Engineer: The target is RNA polymerase subunit sigma-24 from Clostridium, possibly just one domain. The site spans a helical surface and the C-terminal tail.

The target sequence is: MYEDIKQRLRNYKKILAKKNEYELQIKELEECIGIPEQPQGEATGKTYKITSVAENQAVELTEKKSKLEQLVKFNKRECEHIENALDALKEWQRQAIKLKFIDGRRIESICAIMDKSQRTIKEYIGRGLKLMDEILKNDLE

The starting nanobody, numbered sequentially rather than by an antibody scheme, is: QLQLVESGGGLVQAGGSMRLSCAASRNDDIRVMGWHRQAPGKQRELVAKIRAESTNAADSVKGRFTISRDNTKNTVYLQMNSLKVEDTAVYYCAANLSGGRETYWGQGTQVTVSS

Predicted structure:
């Protein structure tokens, strides 16, 4: 009964919040990238690698940033798929589904908000989920 | 073109734990990864899947099996705890690519749970 789509909707806010958090962490890393470290070592009689320490730190920050960028990309794509499917719904279907699965409201609350019977709200949800399922398809099912 | 390489299967006693791994040859085209299993004489069934950071698991393994991925999304893991004899099956890594509906399968790895 559309359980994959329901779970994707229930996770939407969390996925979006994580995407935004990763974007903030990327900005913080960008402020740090390129700041030179103080020399840590000394070479007696030869020049030694302050460059090597700085290079290792730059590589680590770049790798950390790259991992965060991939997380942003994956979470953004998921949110966009859900948003696109929601945009295909009629307004009352979209509202009922958002209230139920994204906002987590009980059916009685949704009925009061939309000024509709419980039967009508269930019909909006059922028809909306059917169309979202057709658009998104169940992966690995 | 996508290749999935599984590892970690074997023999384990009931009540024990095992971790399966699946490495993908590509990571930026994958929409979803997961695990199916097929016991002798039974149909292949979905065990768990992960899409972005959202996971889903079959009712029969909820609370016992956890799917996770590397931060790079290149490798997915299935942690199997409190194993039961009925968990005995060939476990297959599976994936769908972005923009496509074709499912790519690994070679399968045998998991055998003895009493």
């Amino acid at each position: 009964m559309y359980e994959d789509i329901k779970q994707r909707l229930r996770n939407y806010k969390k996925i979006l919040a994580k995407k935004n958090e990763y974007e903030l962490q990327i900005k913080e890393l960008e402020e740090c990238i390129g700041i030179p470290e103080q020399p840590q070592g000394e070479a007696t009689g030869k020049t030694y690698k302050i460059t090597s320490v700085a290079e290792n730190q730059a590589v680590e920050l770049t790798e950390k940033k790259s991992k965060l960028e991939q997380l942003v990309k994956f979470n953004k794509r998921e949110c966009e798929h859900i948003e696109n499917a929601l945009d295909a719904l009629k307004e009352w279907q979209r509202q009922a589904i958002k209230l139920k699965f994204i906002d987590g409201r009980r059916i009685e609350s949704i009925c009061a908000i939309m000024d509709k019977s419980q039967r009508t709200i269930k019909e909006y949800i059922g028809r909306g989920l059917k169309l979202m399922d057709e658009i998104l398809k169940n992966d690995l099912e | 073109q996508l290749q999935l390489v599984e590892s970690g299967g074997g023999l384990v006693q009931a009540g024990g734990s095992m971790r399966l791994s699946c490495a993908a040859s590509r990571n930026d085209d994958i929409r979803v990864m997961g695990w199916h299993r097929q016991a002798p004489g039974k149909q292949r069934e979905l065990v768990a899947k992960i899409r972005a950071e959202s996971t889903n698991a079959a009712d029969s393994v909820k609370g016992r099996f956890t799917i996770s991925r590397d931060n790079t999304k290149n490798t997915v893991y299935l942690q199997m705890n409190s194993l039961k004899v009925e968990d005995t099956a060939v476990y297959y890594c599976a994936a769908n690519l972005s923009g496509g509906r074709e499912t790519y399968w690994g070679q399968g790895t045998q998991v055998t749970v003895s009493s």

Analyst: All the structures and binding outcomes here are computed, not measured. Each variant replaces nanobody residues in the best design so far, the template, and is compared with it.

Engineer: What is your verdict on Asp28→Tyr, Arg31→Leu and Thr55→Asp?

Analyst: In CDR1, Asp28 grazes the target and Arg31 forms a salt bridge with its Asp139. In CDR2, Thr55's backbone hydrogen-bonds to target Gln7. The verdict is unfavourable: predicted binding goes down. No reliable pose emerges, though losing the salt bridge may contribute.

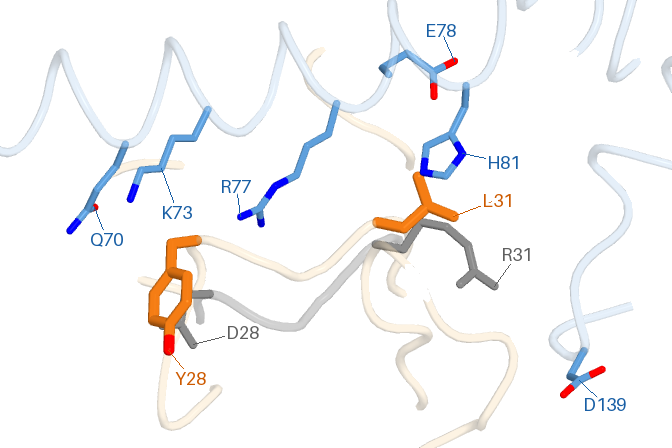
Arg31→Leu and Asp28→Tyr, old side chains gray and new orange, with target residues including Lys73, Arg77 and Asp139 in blue. The close-ups each come from a single predicted structure, whose polar contacts are dashed; the text follows the consensus of the predictions, so the two can differ.

Engineer: Would Arg51→Gln be a gain or a loss?

Analyst: Arg51, in CDR2, pairs with target Asp4 and Asp139 and lies against Arg8 and Glu78. It is a predicted loss. The new pose is uncertain, but neutral glutamine cannot keep those salt bridges.

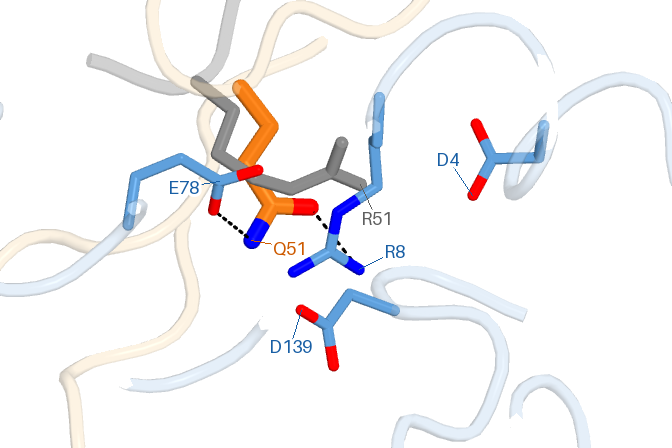
Arg51→Gln with target Asp4, Arg8, Glu78 and Asp139.

Engineer: Would you expect Thr103→Ile to help engagement?

Analyst: Thr103, in CDR3, only brushes target Leu140. No, it is expected to hinder engagement. Without a dependable pose, the cause is unclear.

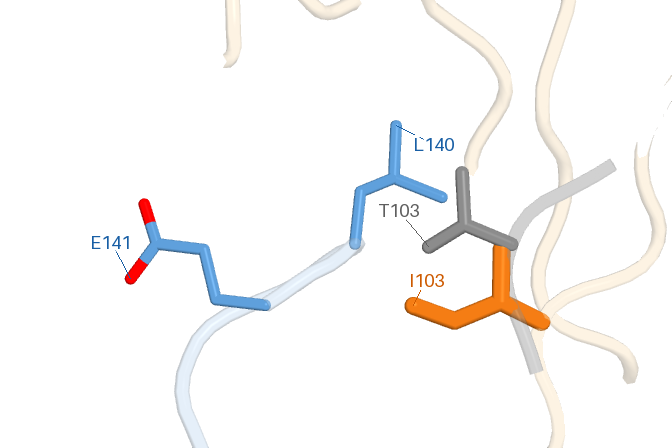
Thr103→Ile with target Leu140 and Glu141.

Engineer: Is Asn56→Tyr together with Thr103→Ile favourable?

Analyst: Asn56, in CDR2, rests on target Gln7, and Thr103 brushes Leu140. The prediction is neutral, so the template stays. Tyr56 meets target Glu3 and Asp4, and Ile103 settles against Leu140. The tyrosine seems to offset the isoleucine's cost.

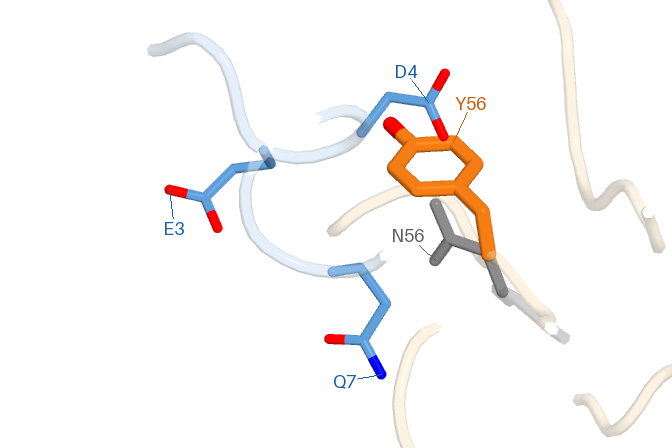
Asn56→Tyr with target Glu3, Asp4 and Gln7.

Engineer: How do you judge Thr55→Glu with Ala95→Asn?

Analyst: Thr55 has its backbone bond to target Gln7, while CDR3's Ala95 skims Leu140. Predicted binding falls sharply. No clear pose shows which larger side chain is responsible.

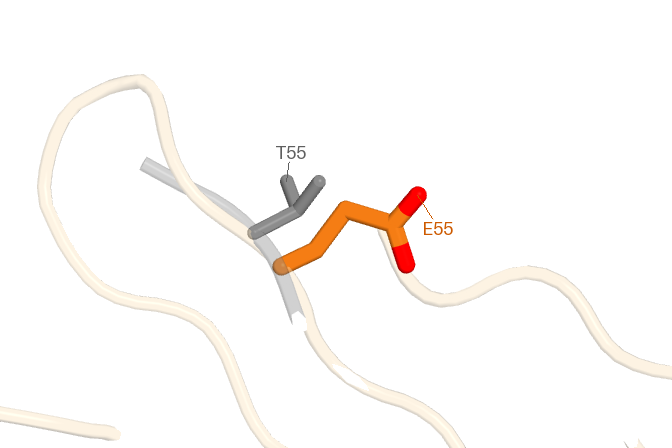
Thr55→Glu, with no target residue close enough to draw.

Engineer: Gain or loss for Arg31→Tyr, Ser54→Thr and Thr103→Ile?

Analyst: Arg31 pairs with target Asp139, CDR2's Ser54 hydrogen-bonds to Asn11, and Thr103 brushes Leu140. A predicted gain, and all three enter the template. Tyr31 hydrogen-bonds to target Arg8 and Glu78 and lies against Arg77, Glu78 and His81. Thr54 loses the Asn11 bond, and Ile103 contacts Leu140. Tyrosine's broad ring and hydroxyl plausibly suit that polar patch, but its contribution is not isolated.

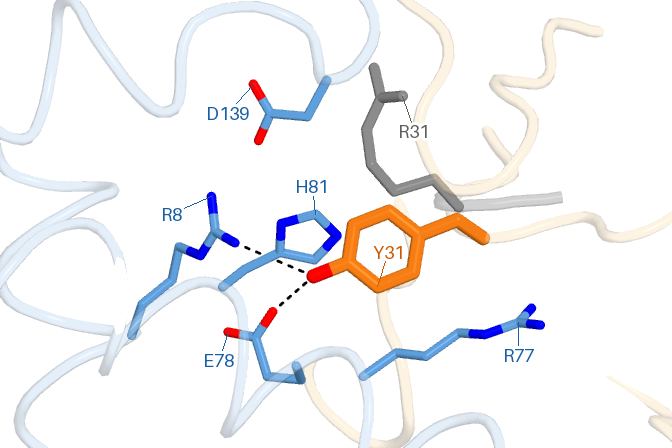
Arg31→Tyr with target Arg8, Arg77, Glu78, His81 and Asp139.

Engineer: Should Asn96→Asp help?

Analyst: Asn96, in CDR3, hydrogen-bonds to the backbone of target Leu140. Yes, it is predicted to help, and it carries forward. Asp96 rests against Leu140 without that bond, while the binder's Tyr31 gains contact with target Phe74. The local contacts do not explain the improvement; a small shift in seating might.

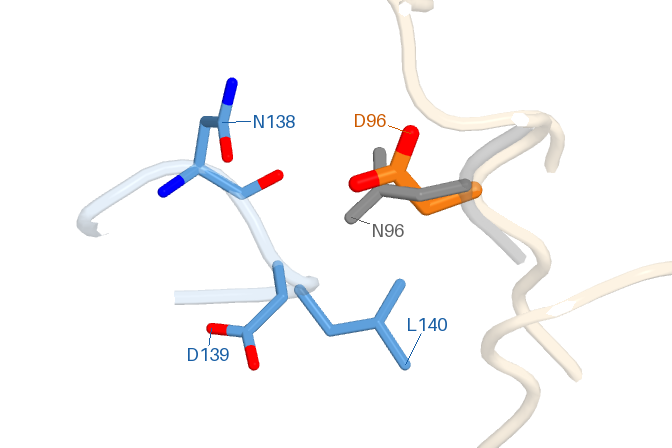
Asn96→Asp with target Asn138, Asp139 and Leu140.

Engineer: Are Thr54→Ser and Asn56→Tyr favourable together?

Analyst: Thr54 scarcely reaches target Gln7, Asn11 and Ile15, and Asn56 now hydrogen-bonds to Gln7. Yes, the prediction is favourable, and both join the template. Ser54 regains the bond to target Asn11 and touches Ile15 and Glu78, while Tyr56 covers Glu3, Asp4 and Gln7. Serine may fit more easily without threonine's methyl group, and the ring probably adds useful surface.

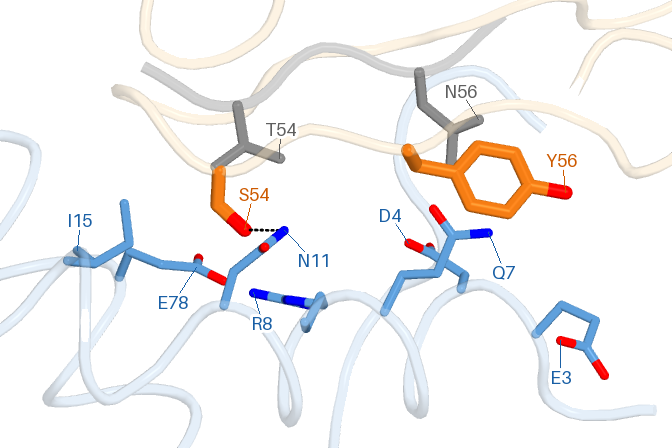
Thr54→Ser and Asn56→Tyr with target residues including Glu3, Asp4, Gln7 and Asn11.

Engineer: What is the verdict on Gly34→Phe, Thr55→Tyr and Arg101→Asp?

Analyst: CDR1's Gly34 grazes target Leu140, Thr55's backbone now bonds to Asn11, and CDR3's Arg101 sits near the like-charged Lys137. Strongly unfavourable: computed binding drops, with no trustworthy pose. Aspartate should suit a neighbouring lysine, but crowding by the rings may outweigh that.

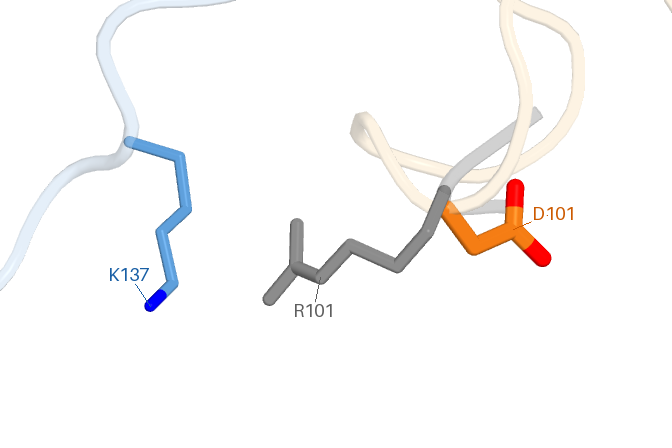
Arg101→Asp, laid onto the template's pose, with target Lys137.

Engineer: Is Ala52→Val a gain or a loss?

Analyst: Ala52, in CDR2, nestles against target Phe74 and Asn75. A large predicted loss. Valine keeps both contacts, but the binder's Tyr31 loses Phe74 and its bond to the Glu78 backbone, and Arg51 loses its contact with target Glu78. The branched side chain probably nudges these residues off the helix.

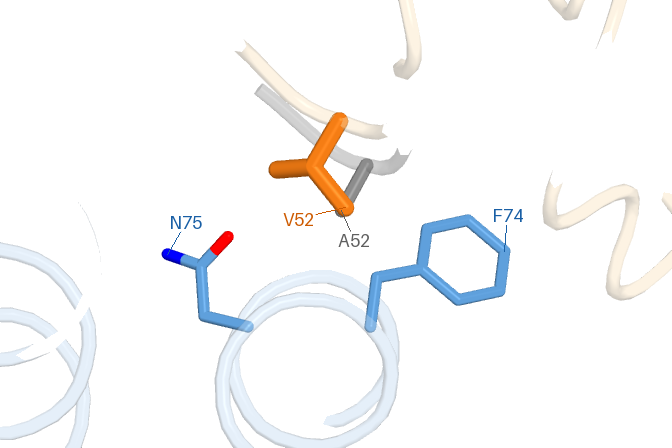
Ala52→Val with target Phe74 and Asn75.

Engineer: Would Tyr56→His with Asp96→Thr help?

Analyst: Tyr56 covers target Glu3, Asp4 and Gln7, and Asp96 touches Leu140 near the like-charged Asp139. No, the pair is expected to hinder engagement badly. His56 merely skims target Glu141, Thr96 keeps Leu140, and the binder's Tyr31 loses packing against Phe74 and Glu78. Looser contact at both tyrosine sites could account for it.

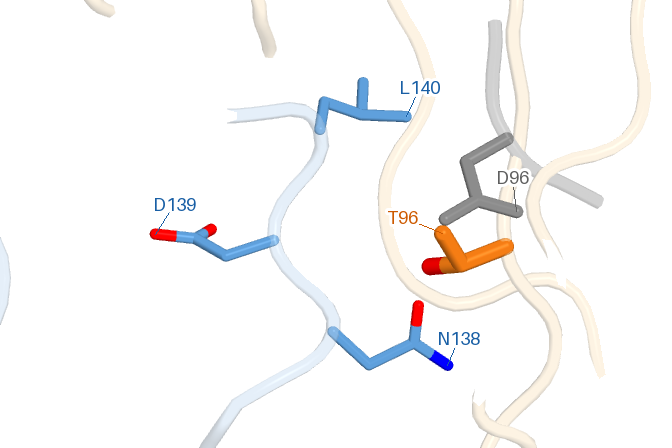
Asp96→Thr with target Asn138, Asp139 and Leu140.

Engineer: Could you say whether Tyr31→Glu, Ala57→Leu and Ser98→Glu are favourable?

Analyst: Tyr31 lies on target Phe74, Arg77 and Glu78, whereas Ala57 in CDR2 and Ser98 in CDR3 have no lasting contacts. The prediction is very unfavourable. Glu31 only grazes target His81, Leu57 brushes Gln7, and Glu98 finds no partner. The binder's Arg51 also loses its bridge to Asp4. Swapping a ring for an acid near target Glu78 is a likely contributor.

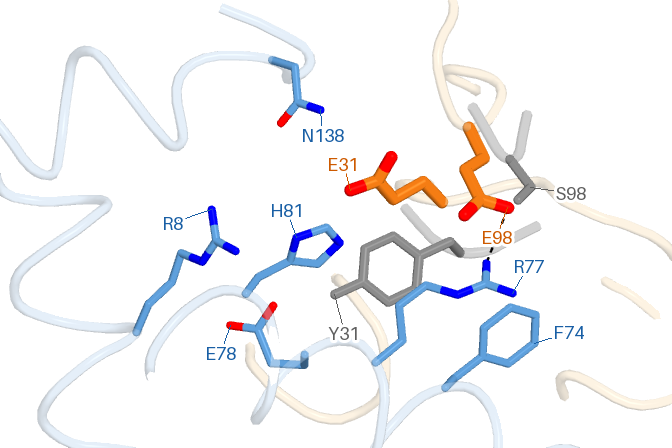
Tyr31→Glu and Ser98→Glu with target residues including Phe74, Arg77, Glu78 and His81.

Engineer: How do you rate Tyr56→Thr alone?

Analyst: Tyr56 spans target Glu3, Asp4 and Gln7. Unfavourable: modelled binding goes far down. Thr56 touches Asp4 and Gln7 and adds a hydrogen bond to Asp4, but misses Glu3. The ring's reach apparently matters more than that bond.

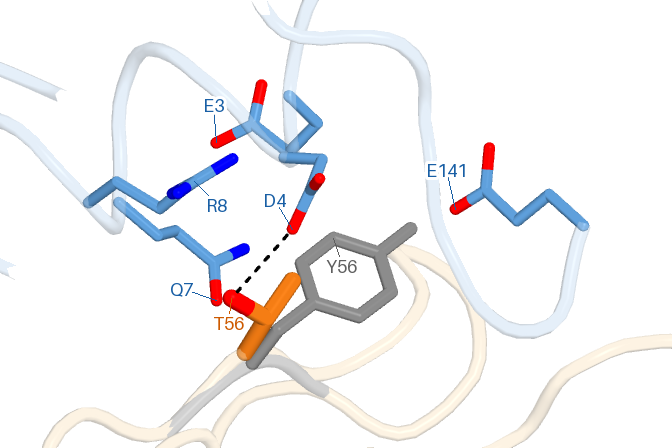
Tyr56→Thr with target residues including Glu3, Asp4 and Gln7.

Engineer: Would Glu53→Leu with Tyr56→Asn be a gain or a loss?

Analyst: Glu53, in CDR2, forms a salt bridge with target Lys18 and hydrogen-bonds to Tyr22 and Asn75, while Tyr56 covers the target's N-terminal patch. A heavy predicted loss, with the pose unresolved. Leucine cannot make those polar bonds, and removing the ring probably adds to the cost.

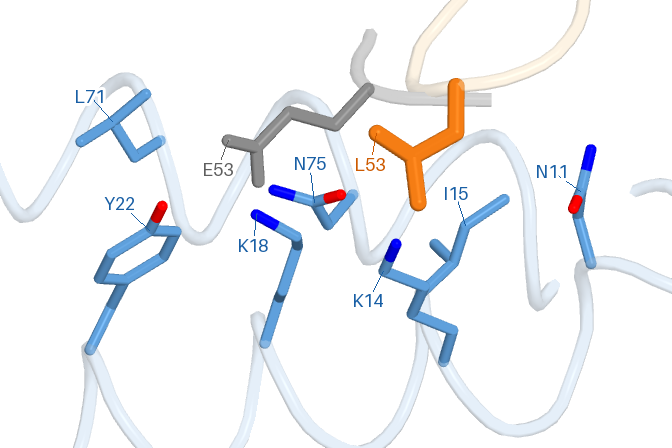
Glu53→Leu with target residues including Lys18, Tyr22 and Asn75.

Engineer: Do you expect Ala52→Phe, Tyr56→Asn and Asp96→Ser to help?

Analyst: Ala52 meets target Phe74 and Asn75, Tyr56 the N-terminal patch, and Asp96 Leu140. No, predicted engagement is far poorer. No convincing pose appears, but phenylalanine may overfill a space where even valine seems too large.

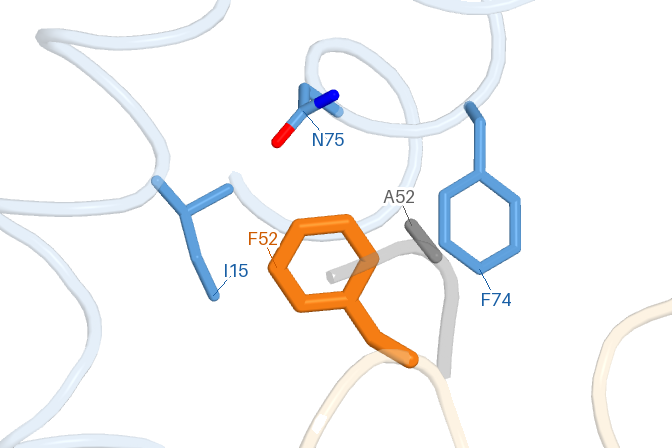
Ala52→Phe with target Ile15, Phe74 and Asn75.

Engineer: Is combining Ser54→Leu, Tyr56→Asn and Ser98→Trp favourable?

Analyst: Ser54 bonds to target Asn11, Tyr56 covers its patch, and Ser98 has no steady partner. No, it is predicted to be highly unfavourable. Leu54 contacts target Arg8, Asn11 and Ile15, Asn56 bonds to Gln7, and Trp98 lies on Arg77 and His81, bonding to the latter. However, binder positions 54 and 55 both lose their bonds to Asn11. The new contacts seemingly cannot repay those bonds and the missing tyrosine.

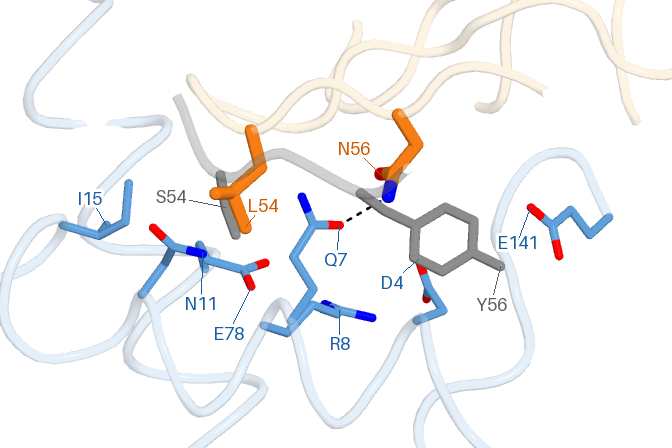
Ser54→Leu and Tyr56→Asn with target residues including Gln7, Arg8, Asn11 and Ile15.

Engineer: What verdict would you give Arg51→Lys, Thr55→His and Ala94→Val?

Analyst: Arg51 bridges target Asp4 and Asp139, Thr55's backbone bonds to Asn11, and CDR3's Ala94 touches Leu140. Unfavourable: predicted binding drops steeply, leaving no credible pose. Lysine keeps the charge but may not span both aspartates, and either other replacement could cause crowding.

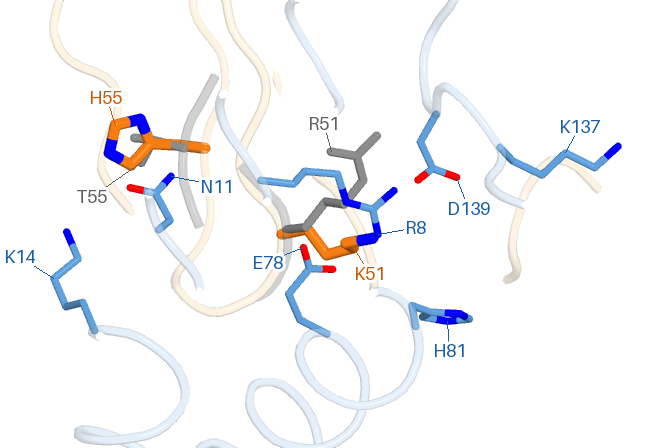
Arg51→Lys and Thr55→His, laid onto the template's pose, with target residues including Arg8, Asn11, Glu78 and Asp139.

Engineer: Which design is best overall?

Analyst: The one carrying Arg31→Tyr, Asn56→Tyr, Asn96→Asp and Thr103→Ile, with Ser54 restored. Its predicted binding is far better than the start's, and confidence in its modelled interface is moderate.

Its sequence is: QLQLVESGGGLVQAGGSMRLSCAASRNDDIYVMGWHRQAPGKQRELVAKIRAESTYAADSVKGRFTISRDNTKNTVYLQMNSLKVEDTAVYYCAADLSGGREIYWGQGTQVTVSS

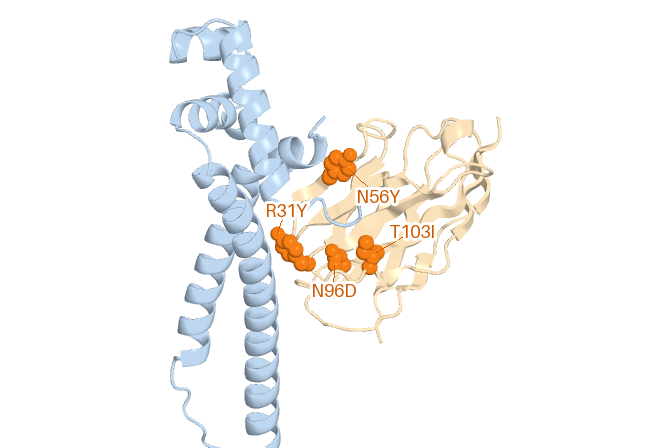
The final complex, target pale blue and binder pale orange, with side chains that differ from the start as orange spheres.

Engineer: What does this target want from a binder?

Analyst: The predictions favour two binder tyrosines against the helices: Tyr56 over target Glu3, Asp4 and Gln7, and, on less direct evidence, Tyr31 over Phe74, Arg77 and Glu78. They also favour a closely fitted CDR2, with Arg51 bridging two target aspartates, a small Ala52, an acidic Glu53 facing target Lys18, and a compact Ser54 bonding to target Asn11.

At the tail, the binder's Val32, His36, Lys49, Ala94, Asp96 and Ile103 surround target Leu140, and Lys49 also pairs with target Asp4 and Glu141. Aspartate is preferred to asparagine at 96, while Ile103 shows no benefit alone.

The predictions argue against adding bulk at 52, removing the charge at 51 or shrinking either tyrosine. Replacements at 55 also fare poorly, though always alongside others.